How does a nanobody grip a surface where oily side chains lie among charged ones and exposed backbone? That is the chemical problem posed by this site on a bacterial Archease domain-containing protein. Covering a leucine is usually favorable, but covering a polar neighbor strips away water that something must replace.

The target, possibly one domain of the full protein: MTRFRKPYRLITHTADLGMEVRGMNLPDLFAQAGWSFFDIMMEARRIDLRQERPIAVKAPDREALLVAWLGELLYLFESRQLVFGMFTIQSLTSHTIQALGRGELFDSEKHGLKLAVKAVTYHQLRIWQEKGIWKARVIFDL

The starting nanobody: EVQLVESGGGLVQAGGSLRLSCVASGINSNILGMAWYRQPPGNERDWVATIIRKNINYADSVKGRFTVSRDNAKNTLYLQMNSLEPEDTATYYCWDLIRQIWGQGTLVTVSS

Folding the sequences together gives this model.
């Protein structure tokens, strides 16, 4: 019944689950990674864009920045019950990201917690470009 | 190519039970991670349950009434539905999380 393609596919690795996500450029890749992260855990299409939150993260390099980005989203979900259905990337360097996240408070009946992610890991972490499309591989600890 | 086929749907009175099956077939058809969804008449498809490895999660509306299990030797996923209510009326679909494929669906009608 879904009429659109998701920007990610799930991948398996030993005892853990991961994703391969795509974006048109690096800022888009980070936005799509954020959305995909929530869609793995819940029904992201059911997240209403009721409130905005600025999100800023720093890291030593681009790959570490992706893990730090998703880790901050996990932290906001765990500590503030915030879930996001849309990201606007305001700036992105190899060491920093500044974004505006739009979403609402988590509601288990509305969103459905399909899968709980324990941690975002560095295992086999990769960002690459393939035929003009940016991609990333991220493995989660469940 | 893997195919999913649901079965076990039908008409049942409120308070009754049904057991749905989803059989995976084809080359490399091993079940890796699966979910059940349902689509009530005239409505969107709703998440029901997910099983991946040993982790099982249920939608709030079915907790305690529905149980997911699987038989890896038969590449089959089950949904045991107890204490059925008219609101459970829907077409039930299985979904392969990794391969991103749907089954054809099986209709469950719960009469009051």
């Amino acid at each position: 019944m879904t009429r659109f393609r998701k920007p990610y596919r799930l991948i398996t690795h030993t005892a853990d689950l991961g994703m391969e996500v795509r974006g048109m450029n690096l800022p888009d890749l980070f936005a799509q990674a954020g959305w995909s992260f929530f869609d793995i855990m819940m029904e992201a299409r059911r997240i209403d864009l009721r409130q905005e939150r600025p999100i800023a993260v720093k890291a030593p390099d681009r790959e570490a920045l992706l893990v730090a980005w998703l880790g901050e989203l996990l932290y906001l979900f765990e500590s503030r019950q915030l879930v996001f259905g849309m990201f606007t990337i305001q700036s992105l360097t190899s060491h920093t990201i500044q974004a505006l996240g739009r979403g609402e408070l988590f509601d288990s009946e509305k969103h459905g917690l399909k899968l709980a992610v324990k941690a975002v890991t560095y295992h086999q972490l990769r960002i690459w470009q393939e035929k003009g499309i940016w991609k990333a591989r991220v493995i989660f600890d469940l | 190519e893997v195919q999913l086929v649901e079965s076990g749907g039908g008409l049942v009175q409120a308070g009754g039970s049904l057991r749905l099956s989803c059989v995976a077939s084809g080359i490399n058809s091993n079940i890796l991670g699966m979910a059940w969804y349902r689509q009530p008449p005239g409505n969107e498809r709703d998440w029901v349950a997910t099983i991946i490895r040993k982790n099982i999660n249920y939608a709030d509306s079915v907790k305690g009434r529905f149980t997911v299990s699987r038989d890896n030797a038969k590449n089959t996923l089950y949904l045991q539905m107890n204490s059925l209510e008219p609101e459970d009326t829907a077409t039930y679909y299985c979904w392969d999380l990794i391969r991103q494929i749907w089954g054809q669906g099986t209709l469950v009608t719960v009469s009051s």

The structures here are computed rather than measured, so read every effect on binding as a prediction. Numbering runs sequentially along each chain, not by an antibody scheme. Each mutant is compared with the working design, the best so far.

Problem: What follows from I to R at position 52, in the binder's CDR2 loop?

Solution: Computed binding goes down sharply. The original isoleucine rests against target L115, while the mutant cannot be placed reliably. A charge is probably unwelcome beside that leucine, and I52 stays.

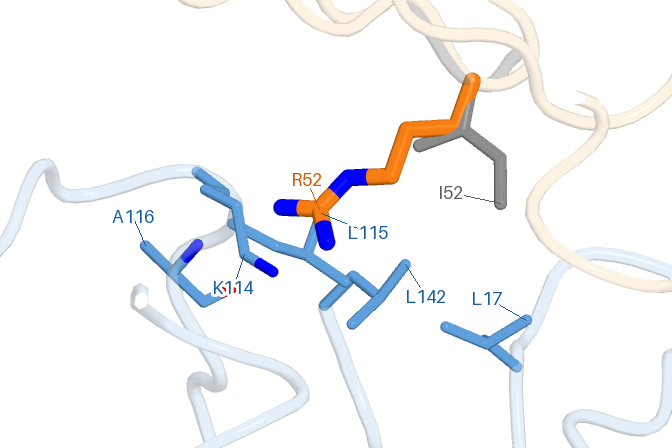
I to R at position 52, overlaid on the earlier pose, with the old side chain gray, the new one orange and target residues including L17, L115 and L142 blue. Each close-up shows one of several predicted models, with close polar atoms joined by dashes; a bond that most other predictions lack is treated as absent in the text.

Problem: How does CDR2 take T to F at position 50 with R to L at position 53?

Solution: The mutant underperforms badly in silico and is dropped. Binder T50 only grazes target K114, but R53 lies against target A15 and hydrogen-bonds to its backbone, which a leucine side chain cannot do. Phenylalanine may also be too bulky, though without a dependable model the cause stays open.

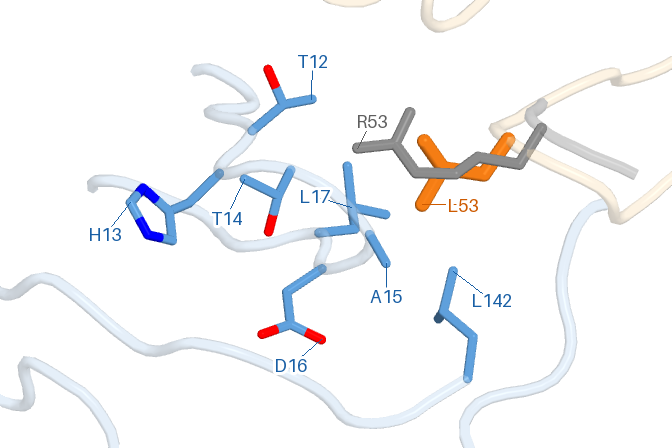
R to L at position 53, with target T14, A15 and D16 among the residues shown.

Problem: What about I to L at position 52, plus L to G at position 97 in CDR3?

Solution: Predicted binding is about the same, so the working design stands. Binder L52 reaches target L17 as well as L115, and G97 trades packing against target L10 for a hydrogen bond between backbones. Framework contacts also shift, with binder Y37 switching its hydrogen bond from target E43 to K114. Gains and losses seem to cancel.

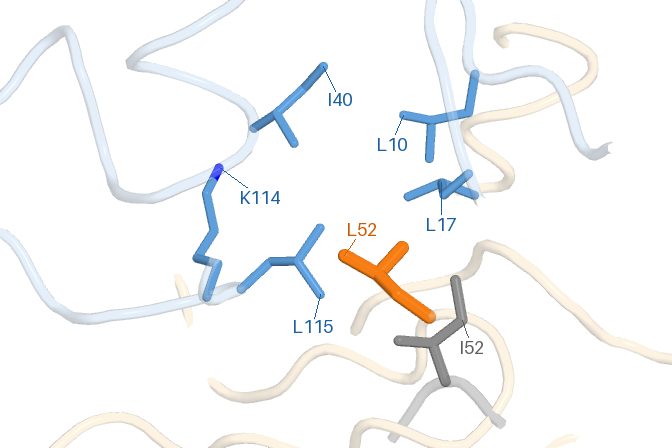
I to L at position 52, near target L17, K114 and L115.

Problem: Where do R to T at position 53 and I to V at position 98, in CDR3, lead?

Solution: This pair is predicted to weaken binding and is set aside. Binder T53 loses the backbone hydrogen bond and only brushes target A15. V98 scarcely reaches target L10 and T12, where isoleucine sits snugly. Both replacements may simply be too short.

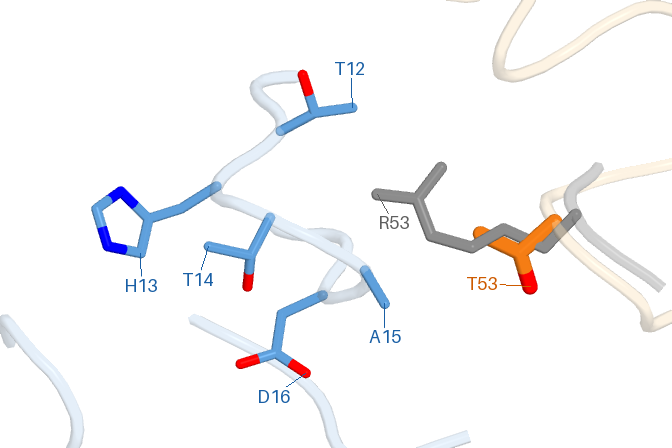
R to T at position 53, beside the target stretch from T12 to D16.

Problem: What is the effect of I to V at position 52 with I to H at position 98?

Solution: Computed binding goes down, and neither mutation is kept. Binder V52 holds on to target L115 and adds L142. H98 meets target I11 and hydrogen-bonds to T12 and the L10 backbone. Those bonds may not repay the loss of isoleucine's nonpolar packing, since polar groups must shed water to form them.

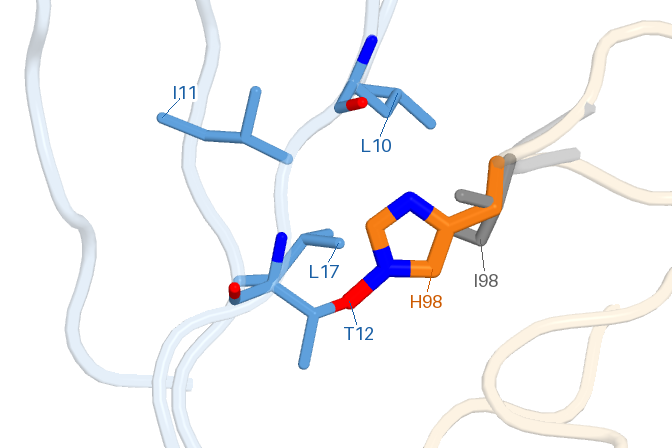
I to H at position 98, with target L10, I11, T12 and L17.

Problem: How does G to Y at position 33, in CDR1, fare alongside K to S at position 54, in CDR2?

Solution: The mutant outperforms in silico and becomes the working design. Glycine has no steady contact, whereas the tyrosine settles against target T12 and L17. Binder position 54 stays out of the interface, and R53 loses its hydrogen bond to the target's A15 backbone. Filling empty space with a ring is the likely benefit, although the mutations are not tested separately.

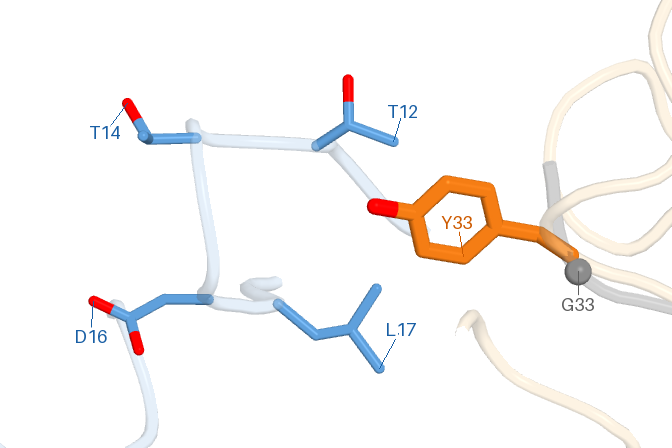
G to Y at position 33, with target T12, T14, D16 and L17.

Problem: Does S to E at position 54 make a difference?

Solution: Computed binding holds level, and serine stays. Neither side chain engages the target steadily, which probably explains the indifference. Elsewhere, binder D60 comes near the similarly charged target E109 without evident cost.

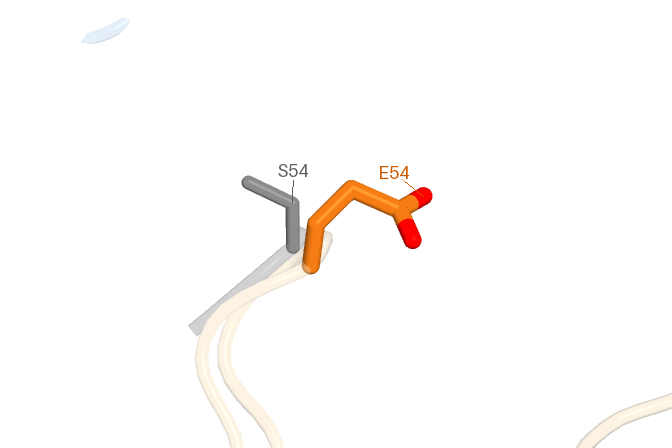
S to E at position 54, with no target residue near enough to draw.

Problem: What happens in CDR3 with L to V at position 97 and I to D at position 98?

Solution: The mutant is expected to be a much weaker binder and is discarded. Both original residues lean on target L10, and binder I98 also covers target T12. No trustworthy pose emerges, but a carboxylate against leucine is a plausible liability.

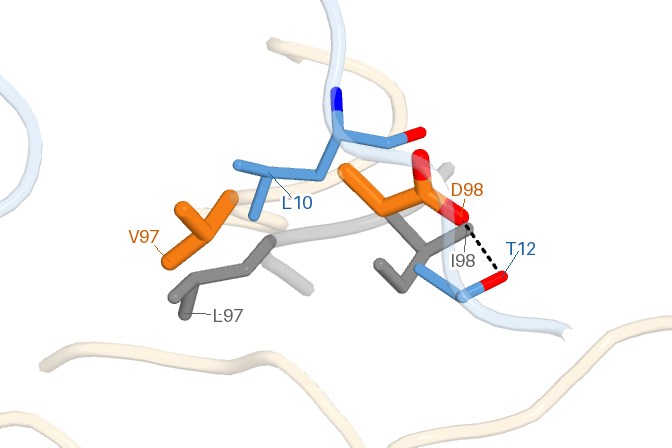
L to V at position 97 and I to D at position 98, with target L10 and T12.

Problem: And Q to E at position 100, further along CDR3?

Solution: This mutation is predicted to strengthen binding and is carried forward. Either side chain only skims target Y8 and R9, and binder R53 loses a hydrogen bond to the target's T14 backbone, so the contacts do not explain the gain. Longer-range attraction between glutamate and target R9 is one possibility.

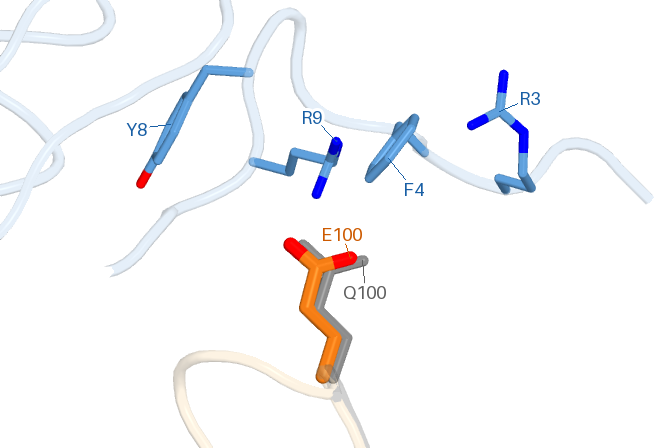
Q to E at position 100, with target R3, F4, Y8 and R9.

Problem: What comes of Y to N at position 33 with T to Q at position 50?

Solution: The pair is predicted to destabilize the complex greatly and is not adopted. Binder Q50 gains a hydrogen bond to the backbone of target K114, but N33 loses target L17 and hardly reaches T12. The missing ring may matter more than the added bond, though glutamine could carry its own cost.

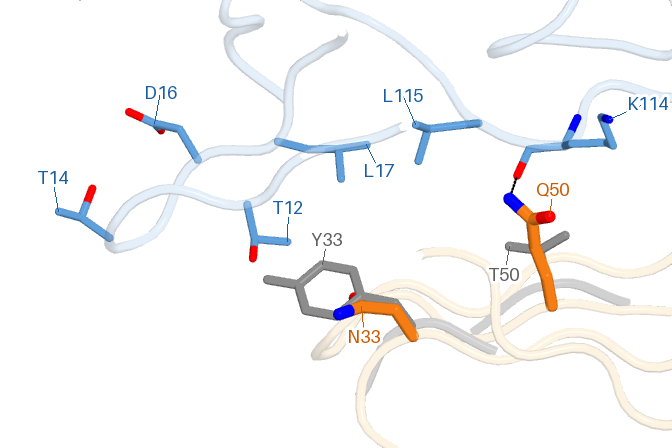
Y to N at position 33 and T to Q at position 50, near target T12, L17 and K114.

Problem: How about Y to H at position 33, with N to D at position 57 in CDR2?

Solution: Computed binding falls steeply, leaving the working design as it is. The mutant has no reliable placement to inspect. Histidine may be too small or polar to replace tyrosine against target T12 and L17. Binder N57 hydrogen-bonds to the backbone of target K114, and aspartate lacks its side-chain donor.

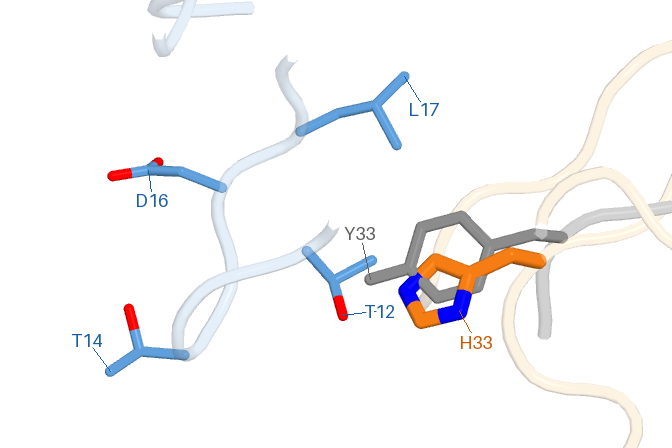
Y to H at position 33, with target T12, T14, D16 and L17.

Problem: What does I to V at position 52 do when joined by N to R at position 55, also in CDR2?

Solution: Together they are predicted to stabilize the complex, and both enter the working design. Valine preserves the contact with target L115. Where N55 has no steady partner, binder R55 lies against target L142 and hydrogen-bonds to its backbone, despite the nearby positive charge of target K118. Binder R53 also regains its bond to the target's T14 backbone. Arginine's reach is an appealing explanation, but no mutant isolates it.

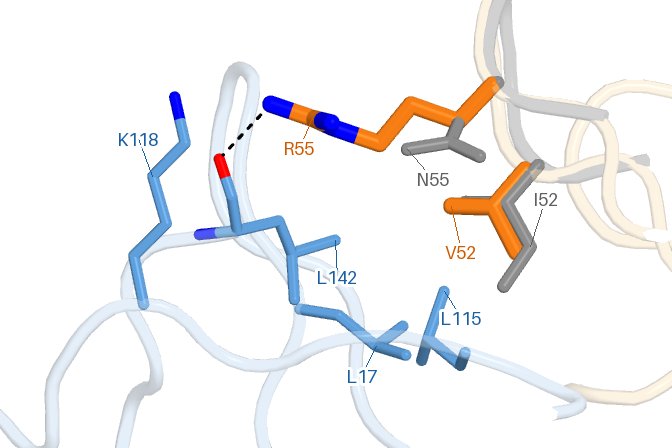
I to V at position 52 and N to R at position 55, with target L17, L115, K118 and L142.

Problem: Does S to A at position 29, in CDR1, matter?

Solution: The mutant performs about equally in silico, so serine remains. Neither residue makes lasting contact with the target, and the hydroxyl presumably contributes little.

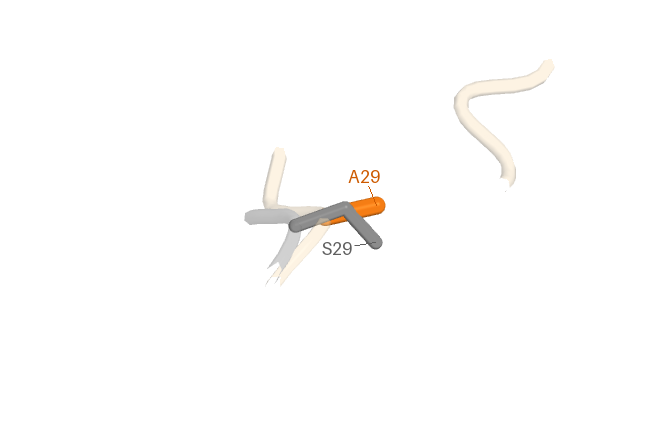
S to A at position 29, with no target residue close enough to appear.

Problem: What results from Y to F at position 33 and R to K at position 53?

Solution: Predicted binding is essentially unchanged, and the working design is retained. Binder F33 covers target T12 and L17 as tyrosine does, suggesting that the ring matters more than its hydroxyl. K53 stays against target A15 and bonds to that residue's backbone instead of T14's, while binder T50 gains a hydrogen bond to the target's K114 backbone.

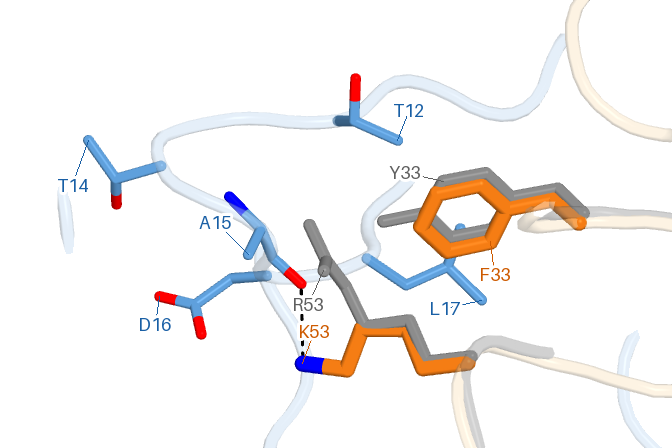
Y to F at position 33 and R to K at position 53, near target T12, T14, A15 and L17.

Problem: How does CDR3 respond to L to W at position 97?

Solution: The mutant is expected to be a weaker binder, so leucine stays. Tryptophan keeps target L10 and adds K114 and L115, and binder Y37 gains a hydrogen bond to target E43. These contacts do not explain the decline, although the large ring may fit only with strain.

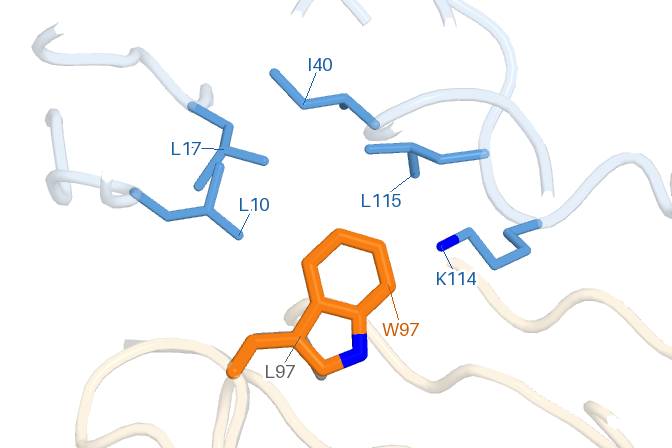
L to W at position 97, near target L10, K114 and L115.

The best design overall far outperforms the start in silico. It carries G to Y at position 33, I to V at position 52, K to S at position 54, N to R at position 55 and Q to E at position 100.

Its sequence: EVQLVESGGGLVQAGGSLRLSCVASGINSNILYMAWYRQPPGNERDWVATIVRSRINYADSVKGRFTVSRDNAKNTLYLQMNSLEPEDTATYYCWDLIREIWGQGTLVTVSS

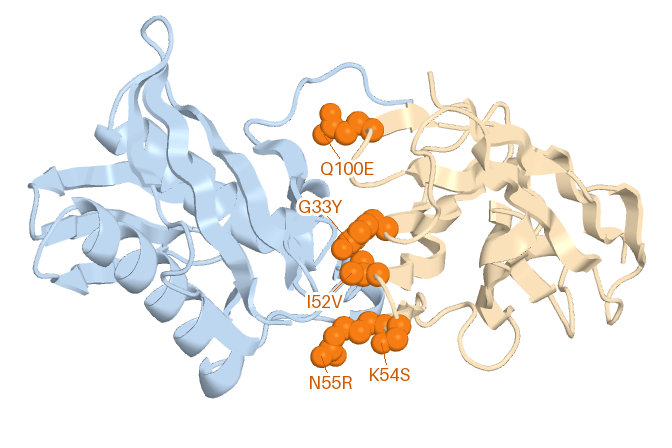
The whole final complex, with the target pale blue, the binder pale orange and side chains that differ from the start as orange spheres.

In this confidently modeled interface, the unmutated framework provides a broad footing. Binder E44 and D46 form salt bridges with target R45 and R46, respectively. Binder W47 lies across target E43 and G112 to K114, while D60 hydrogen-bonds to target S108 and the E109 backbone. Binder R45, Y93 and W102 gather around target M1.

In the loops, the predictions favor fitted nonpolar side chains over the target's leucines: tyrosine or phenylalanine at binder position 33 for L17, an aliphatic residue at 52 for L115, and leucine at 97 with isoleucine at 98 for L10. Around these, they favor long hydrogen-bond donors that reach target backbone, arginine or lysine at 53 and arginine at 55, along with glutamate at 100.

They disfavor arginine at 52 and tryptophan at 97. Paired mutations also caution, less directly, against smaller polar residues at 33, shorter or polar ones at 98, and replacing binder T50 or N57. At this site, an added contact alone is no assurance of stronger predicted binding.